Scientist: The target is a nucleotidyltransferase, or possibly one domain of it, and the design is a 79-residue minibinder.

The target sequence is MISFLKQFKKNLQKKYKIQKAILFGSRARGDWLLTSDIDIILVSDDFASIPFRRRMADVLQYWNEDIDIEILCYTPAEFKRKKKEIGVVRQAVKEGVVI

The starting binder is MDEFERLYQEAKRRMAGPASMEEAARVNRIMDRAEAILRREPTPERKQKYNRLLRLFKRFLQRVYRANRAEQARRRANQ

Structure prediction before any mutation:
Amino acid sequence: MISFLKQFKKNLQKKYKIQKAILFGSRARGDWLLTSDIDIILVSDDFASIPFRRRMADVLQYWNEDIDIEILCYTPAEFKRKKKEIGVVRQAVKEGVVI
Amino acid sequence: MDEFERLYQEAKRRMAGPASMEEAARVNRIMDRAEAILRREPTPERKQKYNRLLRLFKRFLQRVYRANRAEQARRRANQ
Repeated sequence: MISFLKQFKKNLQKKYKIQKAILFGSRARGDWLLTSDIDIILVSDDFASIPFRRRMADVLQYWNEDIDIEILCYTPAEFKRKKKEIGVVRQAVKEGVVI
Repeated sequence: MDEFERLYQEAKRRMAGPASMEEAARVNRIMDRAEAILRREPTPERKQKYNRLLRLFKRFLQRVYRANRAEQARRRANQ
């Protein structure tokens, strides 16, 4: 699991300066099923000029595995703000695995 | 029927259909228009429906990209 996530990040680095990548959700907690989605947060200044919805679509093109993935793409400013709010980002910072 | 509701229903319908790069581009444009309306006149109902579209779009795109990779692999095998 971690090795292909590191390869995914490496491929993304060819186009985006990925400043932080966090695996979260059931796979980070170790309570996942074979059919569980992979949940990832990506942080990059390069997302600033891209509408939020399109960031996921652009990044998803680099995902070559037959596993469903949920990708949340933030700028550092957005990530810093979201970390303070109750929600998925705060939980991911608490229990996630940095890739 | 208002324009947001029309876009919502059309996006849902297309995402239930063929998973192709062409359809993904069409759905993407529909969602851009729906998002513009949501930003101008947000309501709880529109926010909820748009969030549903986002979840459907993620799954739809995964099907699209999987189909596209399979097609590319077949073309390489035949060359």

What does the site look like?

Colleague: The target offers helical residues R53, M56, A57, L60 and Q61, a largely polar loop from W63 to D68, strand residues I69 to I71, and D37 in another loop. All structures and outcomes here are computed, with no experiment behind them. We compare each mutant with the reference, meaning the best design so far.

Scientist: What happens with the binder substitutions T43S, in a loop, and Q62A, in helix 3?

Colleague: That mutant ranks worse than the start. Both side chains get smaller, but neither design has a reliable placement on the target, so contacts cannot explain the difference.

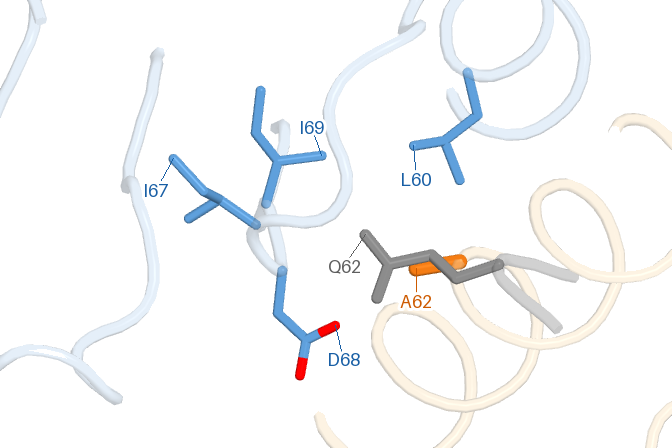
Q62A near target L60, I67, D68 and I69, with the old side chain gray, the new one orange and target residues blue. Throughout, dashed lines are the polar contacts of just the one model drawn; only those that persist from model to model count as bonds in the text.

Scientist: And D32W, in helix 2?

Colleague: It is a poorer predicted binder. A small acid becomes a large aromatic, and the binder's position stays uncertain.

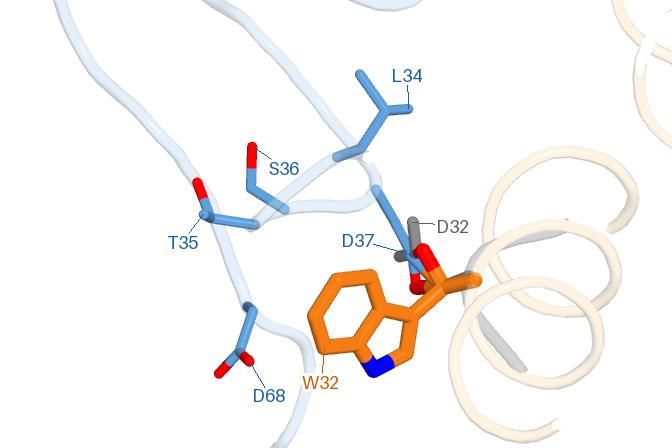
D32W with target L34 to D37 and D68, the old binder overlaid on the new pose.

Scientist: Suppose D32Y comes with L61M, in helix 3.

Colleague: The calculation disfavors the pair. One substitution removes a charge and the other makes a hydrophobic side chain more flexible. With no trustworthy interface, neither can be singled out.

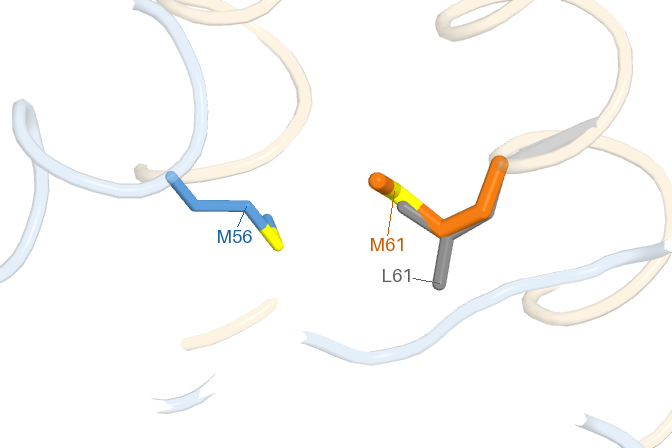
L61M with target M56, the old binder overlaid on the new pose.

Scientist: What about N28W, in helix 2?

Colleague: It is expected to hurt. Trading a compact amide for a bulky ring leaves the docking unresolved.

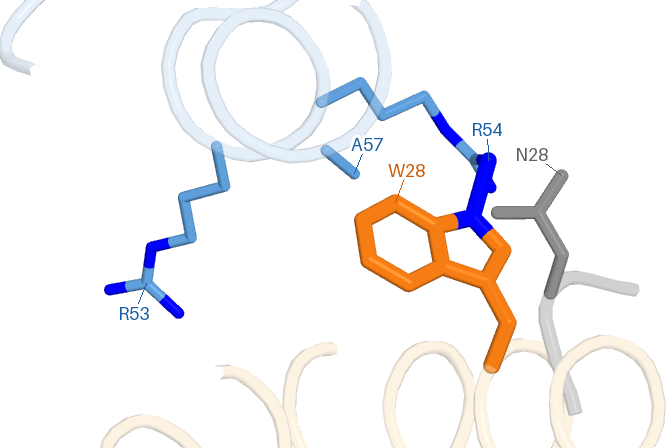
N28W with target R53, R54 and A57.

Scientist: How does D32Q fare?

Colleague: It ranks worse. Glutamine keeps the position polar without the charge, but there are no dependable contacts to interpret.

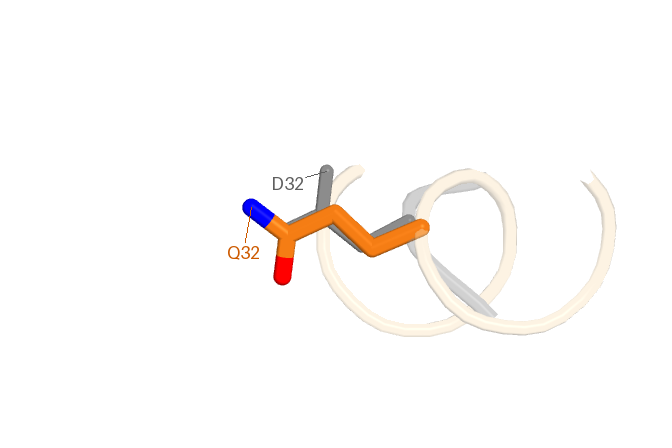
D32Q with the old binder overlaid on the new pose and no target residue near enough to draw.

Scientist: And Y65N, in helix 3?

Colleague: This is a poorer predicted binder. It gives up a broad aromatic surface, though the models are too uncertain to say what that surface touches.

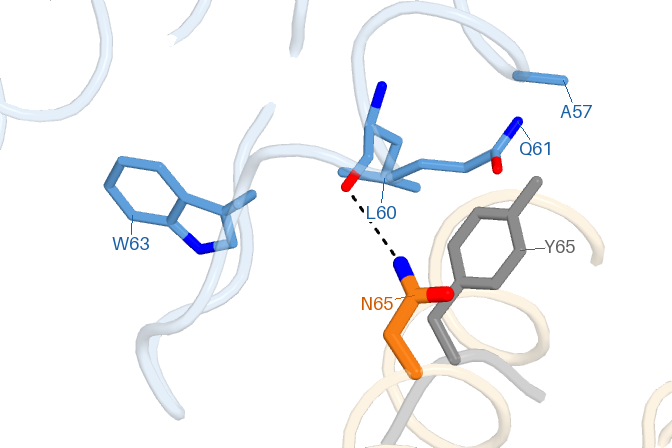
Y65N with target A57, L60, Q61 and W63.

Scientist: What does D32E do?

Colleague: The calculation disfavors it. The charge stays on a longer side chain, and the complex remains poorly defined.

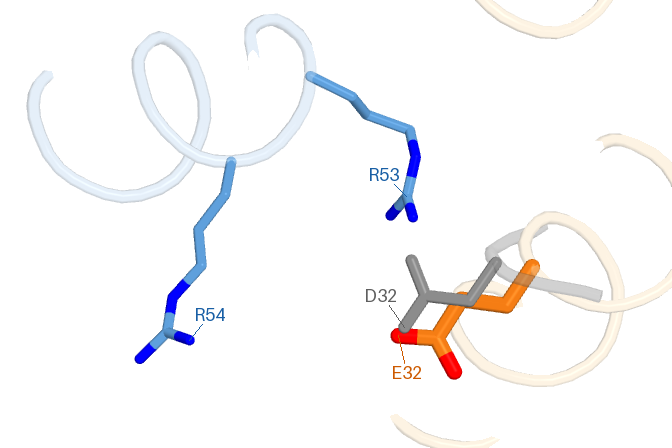
D32E with target R53 and R54.

Scientist: How about R69V, in helix 3?

Colleague: It ranks worse, so the start is still the reference. A long cation becomes a short, branched hydrophobic residue, again without a credible placement to explain the result.

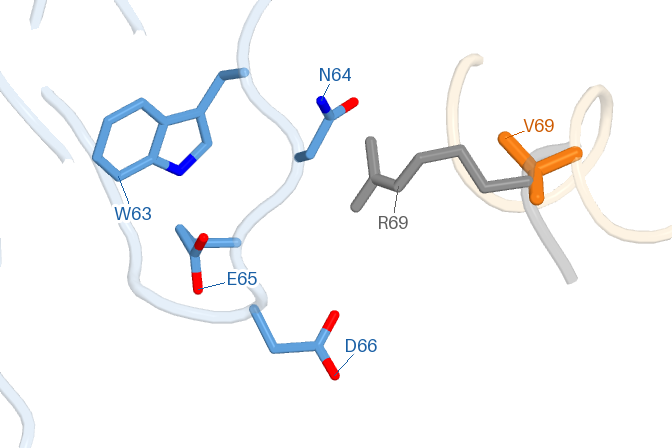
R69V with target W63, N64, E65 and D66.

Scientist: And F57V, also in helix 3?

Colleague: That is expected to help, and it becomes the reference. The binder now adopts a defined pose, although V57 itself has no consistent contact with the target. Perhaps the phenylalanine ring obstructs this arrangement, but the contacts do not establish that.

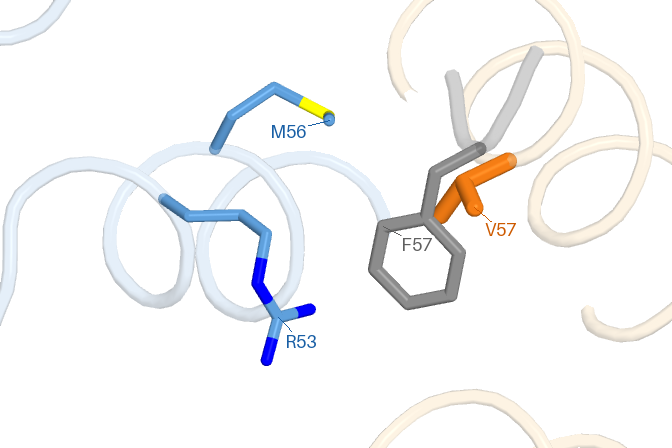
F57V with target R53 and M56.

Scientist: With V57 in place, what do M31W and E35Q do in helix 2?

Colleague: Together they rank far worse. In the reference, binder M31 rests against target R53 and binder E35 forms a salt bridge with it. The mutant no longer docks convincingly. Crowding by tryptophan or loss of the charge could be responsible.

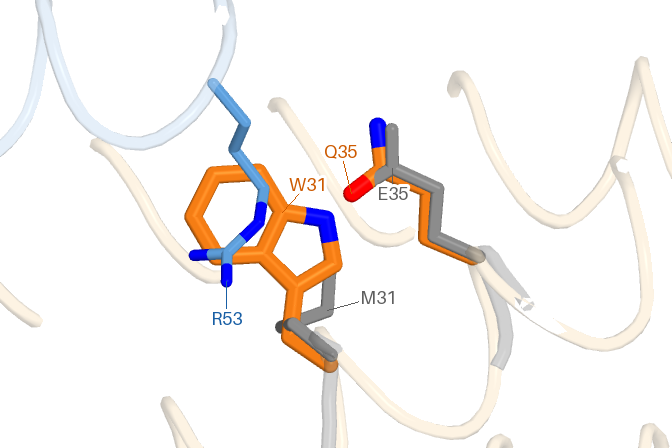
M31W and E35Q with target R53, the mutant overlaid on the earlier pose.

Scientist: What about D32Q in this background?

Colleague: It is a much poorer predicted binder. Binder D32 makes salt bridges with target R53 and R54, and with glutamine the whole placement becomes uncertain. A neutral amide probably cannot replace a short acid beside these arginines.

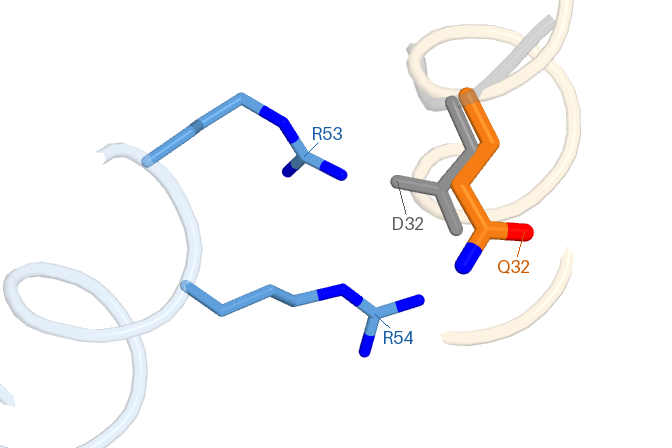
D32Q with target R53 and R54, the mutant overlaid on the earlier pose.

Scientist: And V57E with N68R, both in helix 3?

Colleague: The calculation favors this mutant, and both substitutions carry forward. Neither old residue engages the target consistently, whereas E57 forms a salt bridge with target R53 and R68 hydrogen bonds to target Q61. Elsewhere, binder D32 loses its bridge to R54, E35 its bridge to R53, and R69 its bond to the Q61 backbone. The new polar contacts seem to outweigh those losses, but the credit cannot be divided.

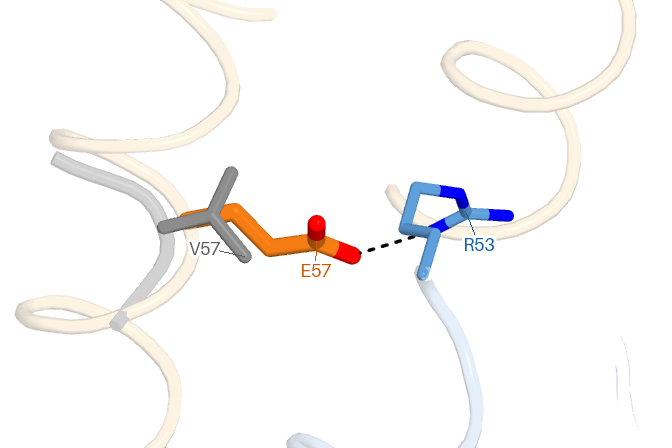
V57E with target R53.

Scientist: How does N28W compare with this reference?

Colleague: It ranks worse. Binder N28 hydrogen bonds to target R53 and lies against R54. Tryptophan keeps the R54 contact but loses the bond, and binder M31 also comes away from R53. The ring may disturb the fit around that arginine.

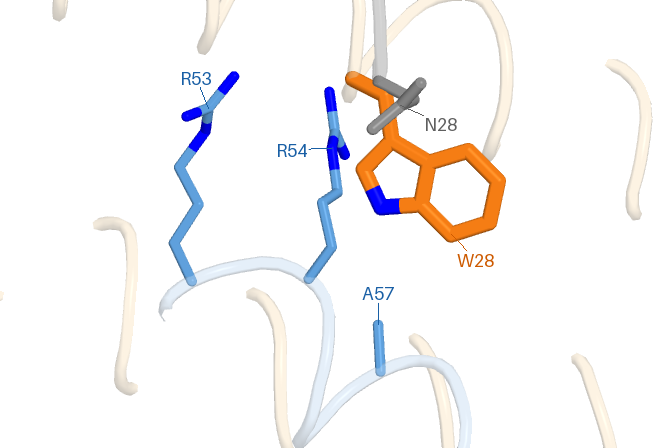
N28W with target R53, R54 and A57.

Scientist: What happens with R68I?

Colleague: It is expected to hurt. The hydrogen bond from binder R68 to target Q61 disappears, and isoleucine finds no lasting partner. Binder R69 regains its bond to the Q61 backbone, apparently without compensating. Position 68 seems to benefit from a long hydrogen bond donor.

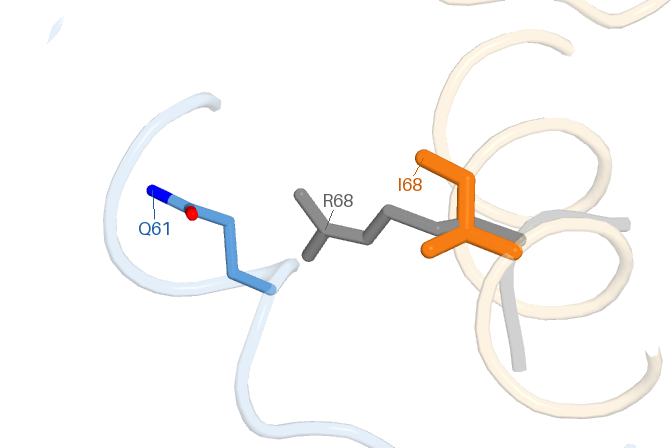
R68I with target Q61.

Scientist: And E57D together with L61F?

Colleague: The calculation strongly disfavors them. The reference has binder E57 paired with target R53 and binder L61 nestled against target A57, while the mutant has no reliable pose. Aspartate may be too short, or phenylalanine too large for the space over alanine.

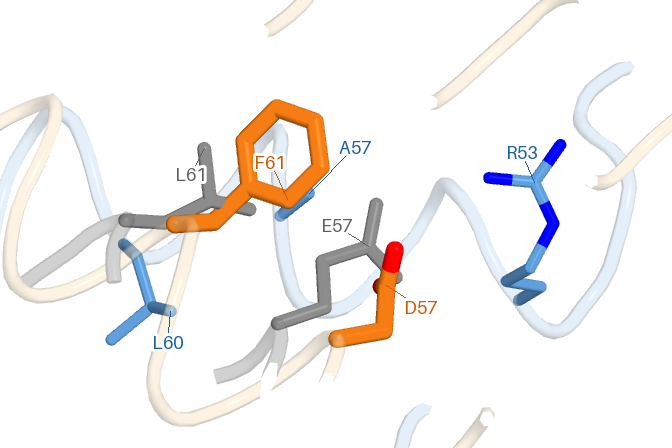
L61F and E57D with target R53, A57 and L60.

Scientist: What does N28I give?

Colleague: A poorer predicted binder. Isoleucine still touches target R54, but only its backbone can hydrogen bond to R53. The mutant ranks lower even though binder E35 regains its bridge to R53 and binder Q62 bonds to the backbone of target I67. Together with the tryptophan result, this suggests that a small polar side chain suits position 28.

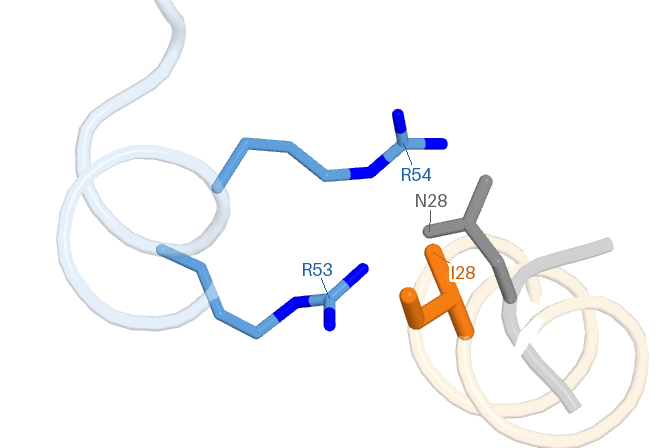
N28I with target R53 and R54.

Scientist: How about Q62G with Y65H?

Colleague: That mutant ranks far worse. In the reference, binder Q62 and Y65 cover target L60, and Y65 also lies against Q61 and hydrogen bonds to the A57 backbone. After the substitutions, the docking is uncertain. Glycine removes a side chain and tends to loosen helices, while histidine has less reach than tyrosine, so either could contribute.

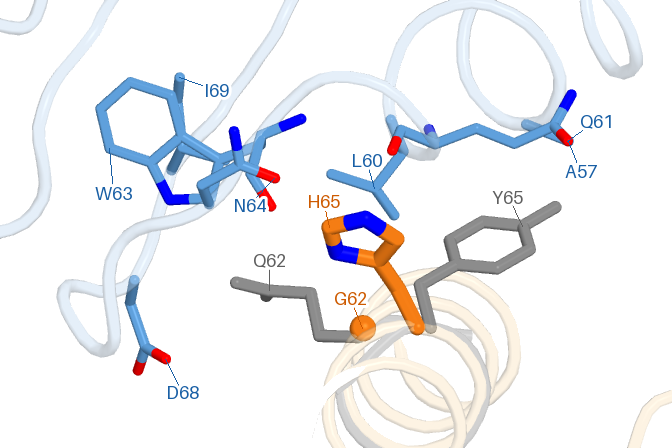
Y65H and Q62G with target A57, L60, Q61, W63, N64, D68 and I69, the mutant overlaid on the earlier pose.

Scientist: And K58Q, in helix 3?

Colleague: It is a far better predicted binder and becomes the reference. Binder K58 touches target M56 and forms a salt bridge with E70. Glutamine gives up the bridge but keeps M56, adds L60 and hydrogen bonds to the backbone of I71. Binder R59 also gains a salt bridge with target D37, while binder R66 bonds to the E65 backbone and settles against D66. A neutral amide probably suits this spot, where hydrophobic side chains border an accessible strand backbone.

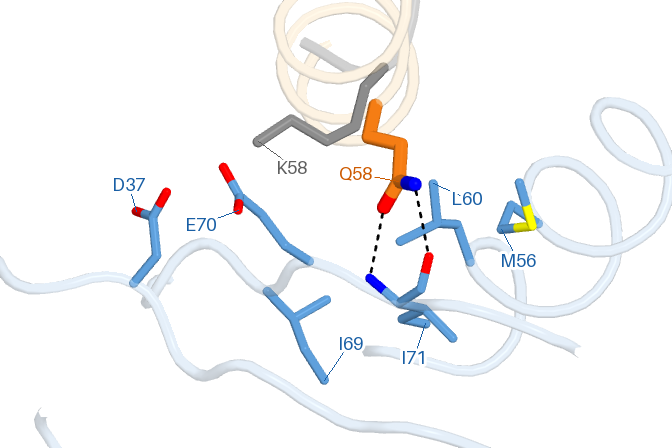
K58Q with target D37, M56, L60, I69, E70 and I71.

Scientist: What about Q58R?

Colleague: It is expected to hurt a great deal, so Q58 stays. Arginine keeps target M56 and touches E70, but loses L60 and bonds to the backbone of I69 instead of I71. Binder R66 also loses its bonds to the D66 and I67 backbones and its salt bridge with D68. As with lysine, a long cation seems to fit less well here, despite the nearby acid.

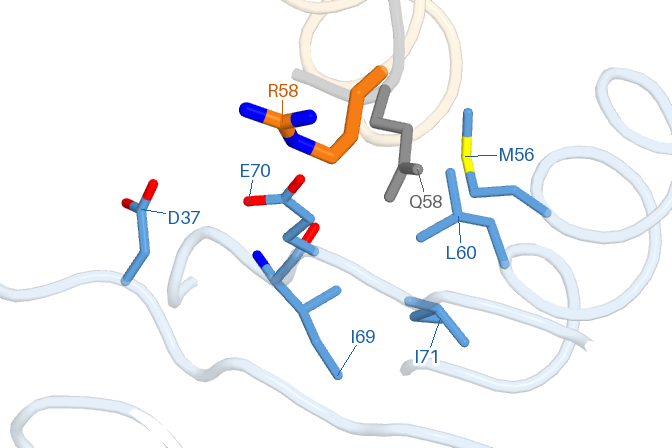
Q58R with target D37, M56, L60, I69, E70 and I71.

Scientist: Which design is best overall?

Colleague: The one carrying F57E, reached through valine, along with K58Q and N68R. It ranks far better than the start, and its interface is predicted with confidence.

Its sequence is MDEFERLYQEAKRRMAGPASMEEAARVNRIMDRAEAILRREPTPERKQKYNRLLRLEQRFLQRVYRARRAEQARRRANQ

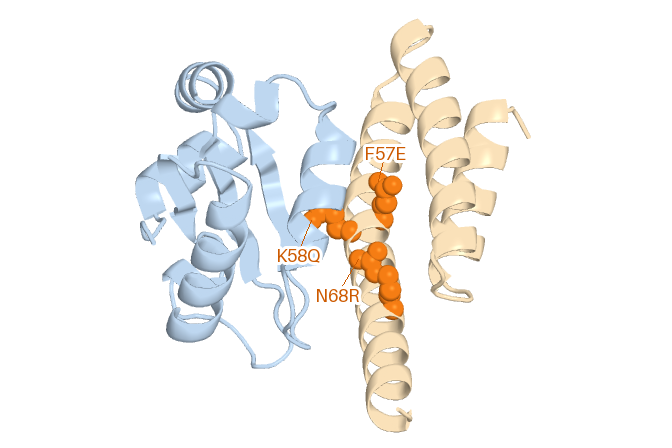
The final complex, with the target pale blue, the binder pale orange and side chains that differ from the start shown as orange spheres.

Scientist: So what does this target want from a binder?

Colleague: Around target R53, the predictions favor a mix of acidic, polar and nonpolar partners. Binder D32 and E57 supply salt bridges, N28 supplies a hydrogen bond, and M31 and L54 lie against the arginine.

Over target M56, A57 and L60, they favor close packing combined with backbone hydrogen bonds. Binder L61 covers A57, and Y65 covers L60 and Q61 while bonding to the A57 backbone. Binder Q58 and Q62 also touch L60 and bond to the strand at I71 and I69, respectively. Glutamine at 58 has the clearest support from single substitutions.

Along the target's loops and acidic edge, the favored design uses arginines. Binder R55 lies against E70, R59 pairs with D37 and E70, R66 grips the stretch from E65 to D68, and R69 reaches W63 and N64. Binder R68 adds a bond to helical Q61. Several of these roles rest on the modelled structure alone.

The predictions argue against lysine or arginine at binder position 58, phenylalanine at 57, large hydrophobic residues at 28, isoleucine at 68 and loss of the acid at 32. They also disfavor M31W with E35Q, E57D with L61F, and Q62G with Y65H, though only as pairs.